The target was a ribbon-helix-helix protein of the CopG family, from Clostridiaceae.

Target sequence: MKKENGIWTLVTPTCHAALFDIAKGRKTPATKIVLNIIYNKMPEQLEDDYTFSTDGAKKIVITLNDKEYERITELVQKENVKPSKFLRMVIYTYLKQGGYIE

Starting binder: SSEESSEEDEYAGGAANLKVTDAEKEAAFDDNVEDILESPLFRALIRSGKALAVADEVFGMLSPSHQRDLQRFRKRHGLSDETVAAISIIKLFA

Predicted structure:
């Protein structure tokens, strides 16, 4: 049985553009790219962008089944941050370490 | 003619133009500043005693959006000029 659970975040326009460029190149929805990062490519140390600004910030929503939601909630608790901050840090850190953004 | 770009729609995903509320922006900015306030860099700037001397200059160097966000944040939390200056330095140079 499938339930819809949503976790949202805000990212900079630069992070959003980089993520969606990856999605386009891989022919894969951006939300699936984010899930794959969390499950298979999770950075060892999460960072946040101290220069973050709300100007032009873009929302990303990840729709999760119950098992995915439970897993991500455990990871969020381990990081001791809000779910939205967790997602932003994951996306930012992955893109930065992979050289997709500066 | 008809539109046949369904593959690109799949690549773009569903998140491309979601609406962002003021409350969501505020929460995201607050989380970011909270990280800054807990950082070793912030502590070092405060210990240096130098942030206040450059406060007006560094705040003025921030983008209009950073200025707006930071002014709203200082109003909500009652921040000192020195704290705002240190945050401004970090947002400019970190």
């Amino acid at each position: 049985m499938k339930k819809e659970n949503g976790i949202w975040t805000l990212v900079t326009p630069t992070c959003h553009a980089a993520l969606f460029d990856i999605a386009k190149g891989r022919k894969t929805p951006a939300t699936k790219i984010v899930l794959n990062i969390i499950y298979n490519k999770m950075p060892e140390q999460l960072e946040d962008d101290y220069t973050f600004s709300t100007d032009g910030a873009k929302k990303i929503v990840i729709t999760l089944n119950d098992k995915e939601y439970e897993r991500i909630t455990e990871l969020v608790q381990k990081e001791n941050v809000k779910p939205s901050k967790f997602l932003r840090m994951v996306i930012y850190t992955y893109l930065k370490q992979g050289g997709y953004i500066e | 003619s008809s539109e046949e770009s369904s593959e690109e729609d799949e690549y773009a995903g569903g998140a491309a133009n979601l609406k962002v509320t003021d409350a969501e922006k505020e929460a995201a900015f607050d989380d970011n500043v909270e990280d800054i306030l807990e950082s070793p860099l912030f502590r070092a700037l405060i210990r240096s005693g130098k942030a206040l001397a450059v406060a007006d200059e560094v705040f003025g160097m921030l983008s209009p959006s950073h200025q707006r966000d930071l002014q709203r944040f200082r109003k909500r939390h009652g921040l000192s000029d020195e704290t705002v200056a240190a945050i401004s330095i970090i947002k400019l140079f970190a």

Nothing here was measured in an experiment: all structures and effects on binding were predicted by computation.

## Round 1: position 66

The first substitution was H to D at position 66, in binder helix 5. The histidine had hydrogen-bonded to the backbone of target T51 and F52 and rested against S53. The result was a predicted gain, and this variant became the incumbent, the design on which further changes were made. D66 hydrogen-bonded to target S53, while binder D69 lost its hydrogen bonds to target T54. Either the new bond or the removal of the histidine ring could have helped.

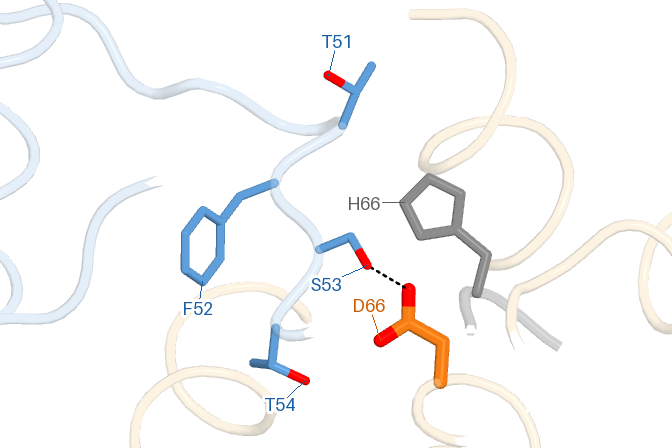
H to D at position 66, with the old side chain gray, the new one orange, and target T51, F52, S53 and T54 blue. These views use one predicted model apiece and draw its polar contacts as dashes; some don't hold up in repeat predictions, and the text doesn't count them.

## Round 2: positions 35 and 91

D to E at position 35, in helix 2, came with K to R at position 91, in helix 6. Binder D35 had touched target D48 and Y50 and formed a salt bridge with K85; binder K91 had hydrogen-bonded to the target's F52 backbone. The pair was predicted to be strongly deleterious and was dropped. R91 kept the backbone bond, but E35 lost the salt bridge while staying near the negative D48. Uncompensated repulsion may have contributed, though neither substitution was tested alone.

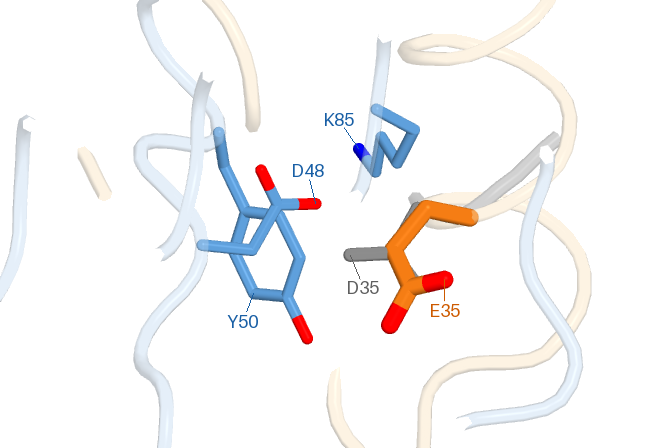
D to E at position 35, beside target D48, Y50 and K85.

## Round 3: position 25

K to E at position 25 reversed the charge of a helix 2 residue that lay against target T54. The change was predicted to be neutral, so the incumbent stayed. Glutamate touched T54 too, suggesting that this contact did not depend on charge.

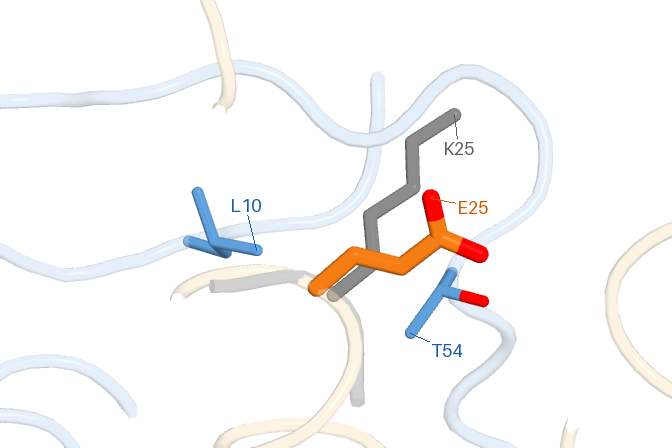
K to E at position 25, with target L10 and T54.

## Round 4: positions 3 and 66

This round combined E to G at position 3, in helix 1, with D to L at position 66. Binder E3 had no stable contact with the target, whereas D66 hydrogen-bonded to target S53. Predicted binding was essentially unchanged, and neither substitution was kept. Neither new residue engaged the target steadily, but binder D69 regained a hydrogen bond to target T54. The S53 bond therefore looked replaceable.

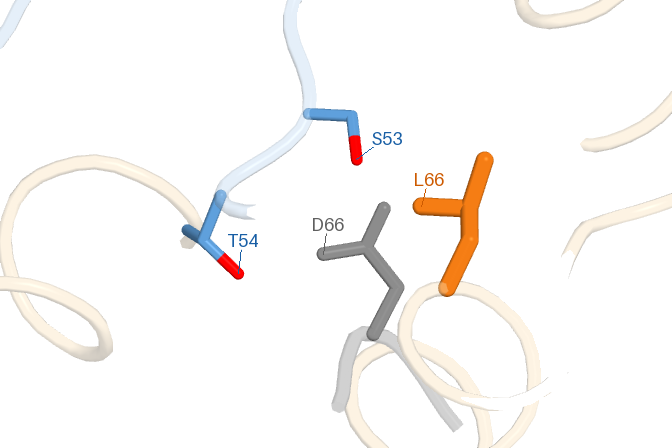
D to L at position 66, near target S53 and T54.

## Round 5: position 35

D to S at position 35 removed the carboxylate that paired with target K85 but also sat close to target D48. The substitution was expected to enhance affinity and entered the incumbent. Serine hydrogen-bonded to both residues and still touched target Y50, while binder D31 gained a backbone hydrogen bond to K85. An uncharged hydroxyl can both donate and accept hydrogen bonds, so it probably suited a spot between opposite charges better than an acid did.

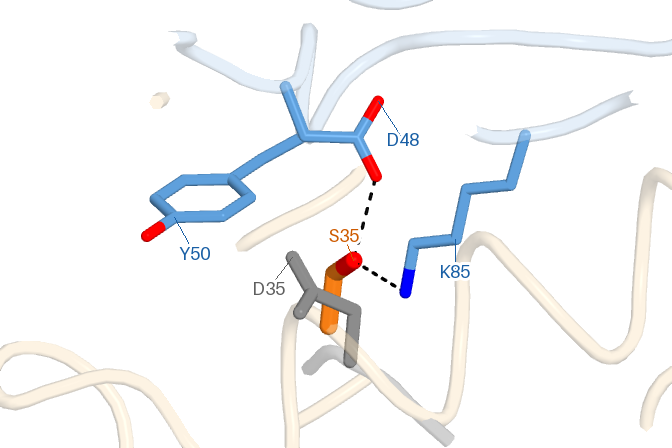
D to S at position 35, among target D48, Y50 and K85.

## Round 6: position 19

K to E at position 19 altered a binder loop residue whose backbone hydrogen-bonded to target K59. By the model, the variant was about as likely to bind as the incumbent, and it was set aside. The bond survived, as is reasonable for an interaction made through the main chain.

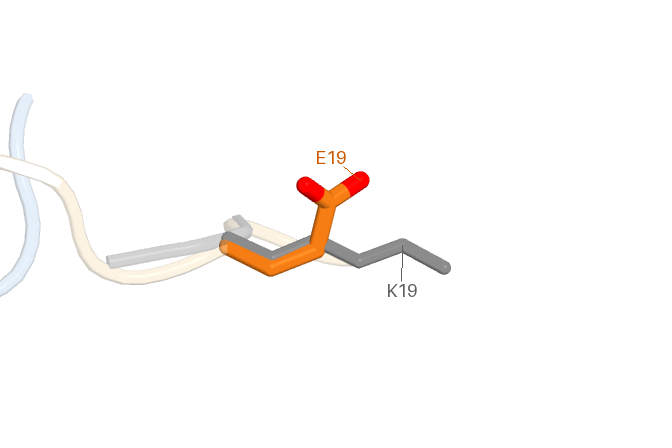
K to E at position 19, with no target residue near enough to draw.

## Round 7: position 28

A to G at position 28 deleted a helix 2 methyl group that nestled against target L10 and F52. A predicted loss followed, and alanine was retained. Glycine only grazed target F52, T54 and R88. It likely left a gap in the hydrophobic packing, and its flexibility may also have weakened the helix.

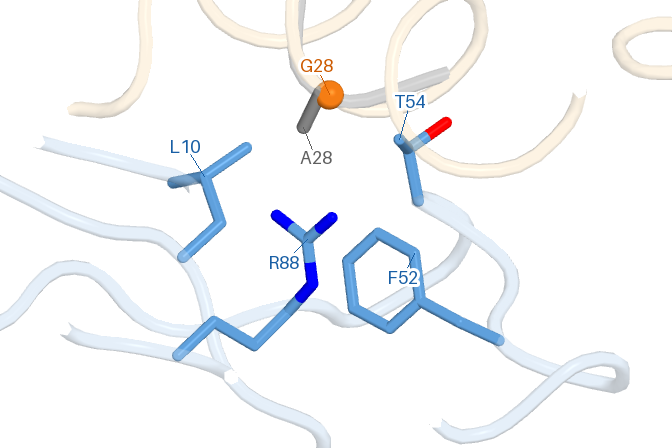
A to G at position 28, with target L10, F52, T54 and R88.

## Round 8: positions 28 and 35

A to G at position 28 returned alongside S to A at position 35. Binder A28 had contacted target L10 and F52, and binder S35 had hydrogen-bonded to target D48 and K85. The variant was inferior by the score and was discarded. G28 again made only glancing contact; A35 touched target D48 and Y50 without hydrogen bonds. Since glycine alone had produced a loss, the cost of removing the hydroxyl remained unclear.

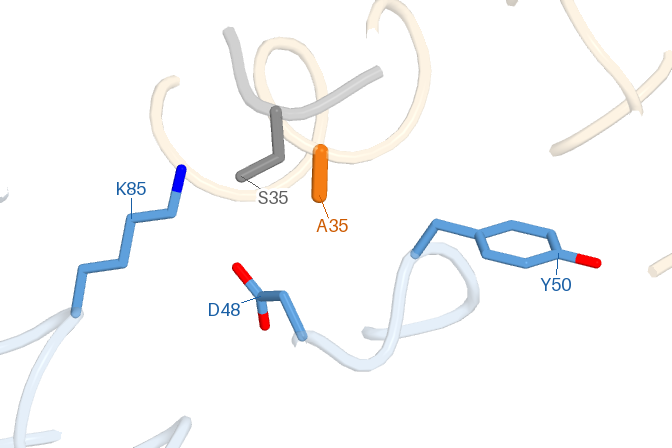
S to A at position 35, beside target D48, Y50 and K85.

## Round 9: position 66

D to Q at position 66 replaced the aspartate bonded to target S53 with a longer, uncharged residue. No real change in affinity was predicted, and aspartate stayed. Glutamine merely brushed target S53 and D55. With leucine also tolerated, the gain in round 1 may have owed more to losing histidine than to acquiring a particular bond.

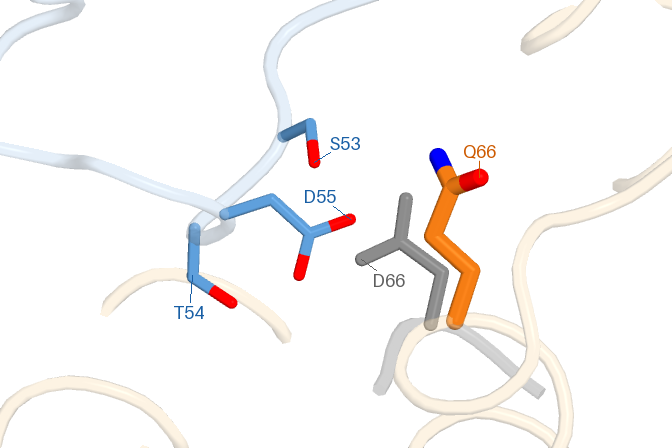
D to Q at position 66, near target S53, T54 and D55.

## Round 10: positions 24 and 25

Two helix 2 neighbors changed: E to S at position 24 and K to R at position 25. Binder E24 had leaned on target W8 and formed a salt bridge with K59, while binder K25 touched target T54. The model found this variant far less likely to bind, and the incumbent stood. The binder could not be placed reliably, so no new contacts could be read. Serine, short and uncharged, plausibly could not do glutamate's job.

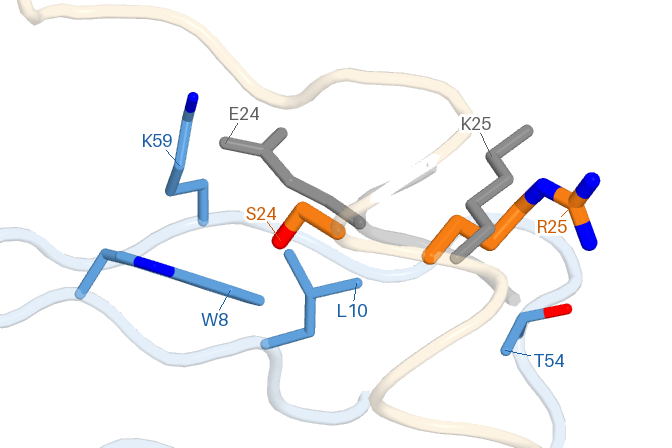
E to S at position 24 and K to R at position 25, overlaid on the incumbent's pose with target W8, L10, T54 and K59.

## Round 11: position 24

E to Y at position 24 put an aromatic ring in place of the acid that contacted target W8 and K59. This was expected to reduce affinity sharply and was rejected. Tyrosine still touched W8, but the salt bridge vanished and the binder shifted, losing its K19 backbone bond to target K59 and its A28 contact with target L10. Together with round 10, this suggested that the salt bridge helped hold the binder in register.

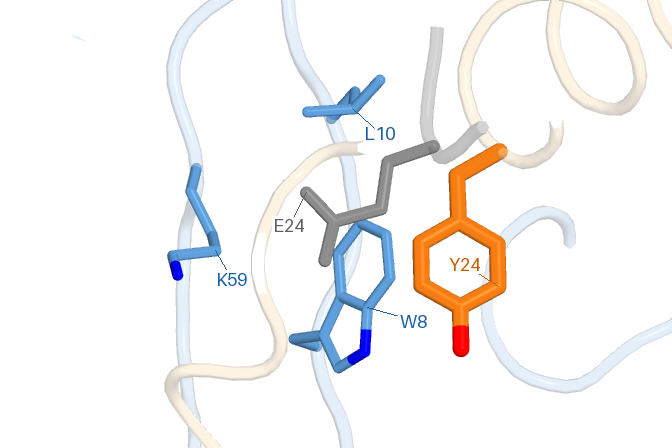
E to Y at position 24, with target W8, L10 and K59.

## Round 12: positions 28 and 31

A to Y at position 28 was paired with D to E at position 31, both in helix 2. The alanine had sat against target L10 and F52; the aspartate had made salt bridges with target K82 and R88 and a backbone bond to K85. The predicted loss was large, and neither was kept. Y28 reached target W8, T9, L10, S84 and R88, but E31 retained only the R88 bridge, and binder S35 lost its packing against target D48 and Y50. The added bulk may have pried the helix away, though the two effects could not be separated.

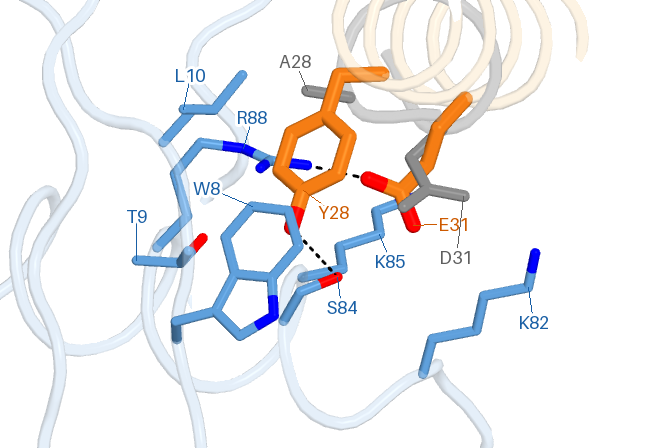
A to Y at position 28 and D to E at position 31, with target residues including L10, K82, S84 and R88.

## Round 13: position 25

K to R at position 25, the residue against target T54, was now tested alone. It was level with the incumbent by the score and was not adopted. Arginine preserved the T54 contact, which pointed to the serine at position 24 as the likely cause of the loss in round 10.

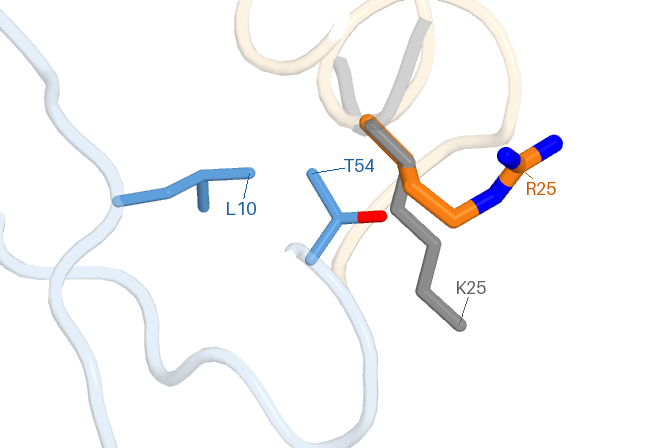
K to R at position 25, near target L10 and T54.

## Round 14: position 39

S to A at position 39 took the hydroxyl off a binder loop residue touching target Y50. The prediction was neutral, leaving the incumbent in place. Alanine made the same contact, so the hydroxyl appeared unnecessary.

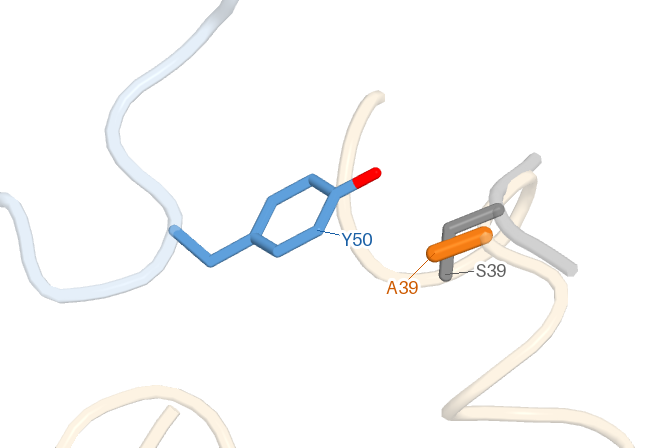
S to A at position 39, beside target Y50.

## Round 15: positions 28 and 39

A to P at position 28 accompanied S to N at position 39. The alanine had packed against target L10 and F52, and the serine against target Y50. The combination was far inferior by the score and was abandoned. No dependable model of the complex emerged. Proline, which lacks the backbone NH needed for helical hydrogen bonding, was the likelier culprit, but its effect was not isolated.

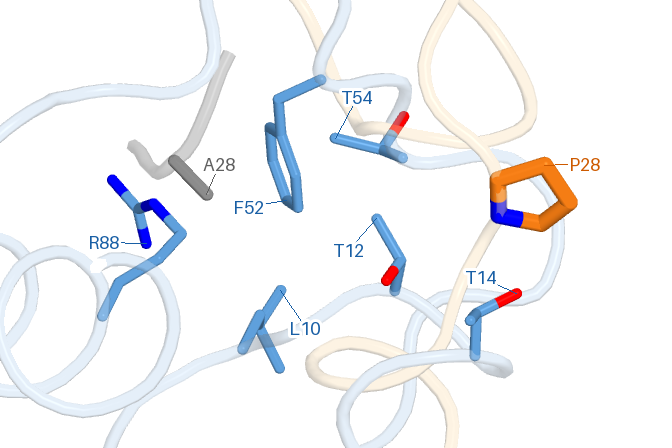
A to P at position 28, overlaid on the incumbent's pose with target residues including L10, F52 and R88.

## Round 16: position 31

D to W at position 31 exchanged the acid that engaged target K82, K85 and R88 for a large aromatic residue. Predicted affinity fell steeply, so aspartate remained. Tryptophan found no lasting contact with the target. As round 12 had also hinted, this positively charged patch seemed to prefer a short acid.

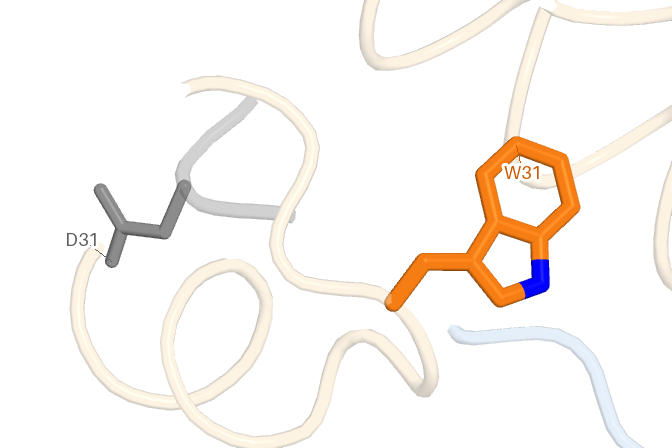
D to W at position 31, with the old binder overlaid on the new pose and no target residue close enough to draw.

## Round 17: position 39

S to D at position 39 introduced a charge where serine had touched target Y50. The substitution was predicted to be neutral and was not carried forward. Aspartate added a hydrogen bond to Y50, while binder N32 lost one to that residue's backbone. Such exchanges may have cancelled out.

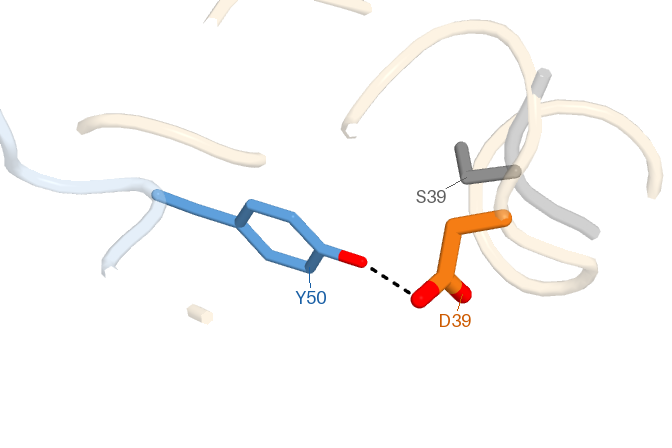
S to D at position 39, against target Y50.

## Round 18: positions 27 and 69

A to E at position 27, in helix 2, came with D to L at position 69, in helix 5. The alanine had made no steady contact, and the aspartate scarcely reached target T54. The pair was predicted to be beneficial and joined the incumbent. Binder E27 lay against target W8 and K82 and hydrogen-bonded to S84, while binder L69 packed against target T54. Glutamate's reach toward a positive region and leucine's nonpolar contact were both plausible contributors, and neither could be credited alone.

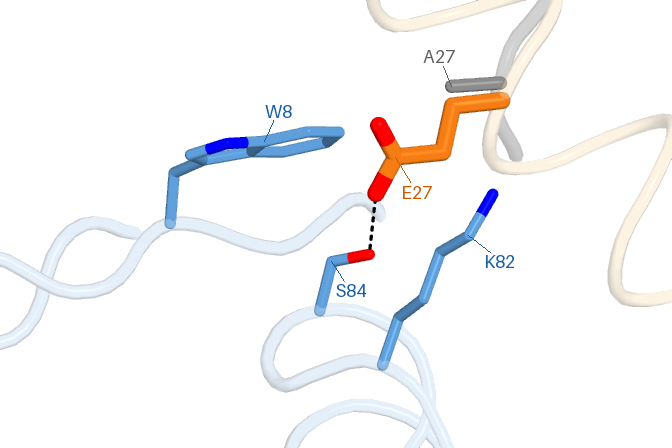
A to E at position 27, with target W8, K82 and S84.

## The resulting design

The best design came from round 18 and was far superior to the start by the score. Its confidently modelled complex carried A to E at position 27, D to S at position 35, H to D at position 66 and D to L at position 69.

Final binder: SSEESSEEDEYAGGAANLKVTDAEKEEAFDDNVESILESPLFRALIRSGKALAVADEVFGMLSPSDQRLLQRFRKRHGLSDETVAAISIIKLFA

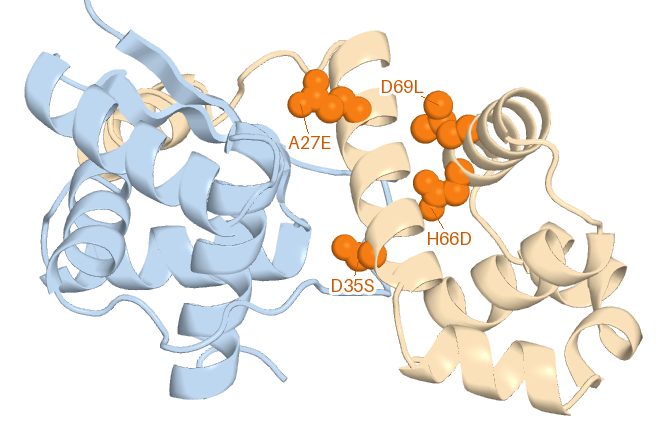
The final complex, with the target pale blue, the binder pale orange and the side chains that differ from the start as orange spheres.

## What the target wanted

The predictions favored an intact binder helix 2 as the core of the interface: glutamate at 24 to pair with target K59, alanine at 28 to fit against target L10 and F52, aspartate at 31 for the target's basic patch around K82, and a small, uncharged serine at 35 between target D48 and K85. Glutamate at 27 and leucine at 69 were favored as a pair. Binder I36, I90 and A94 gathered around target Y50, though they were never varied.

Binder positions 19, 25 and 39 tolerated the single substitutions tried, and position 66 accepted several replacements for histidine. The predictions argued against giving up the acid at 24, placing a bulky ring at 31, or leaving a negative charge at 35 beside target D48. At 28 they disfavored glycine, and probably tyrosine and proline too, although those two were seen only alongside other substitutions.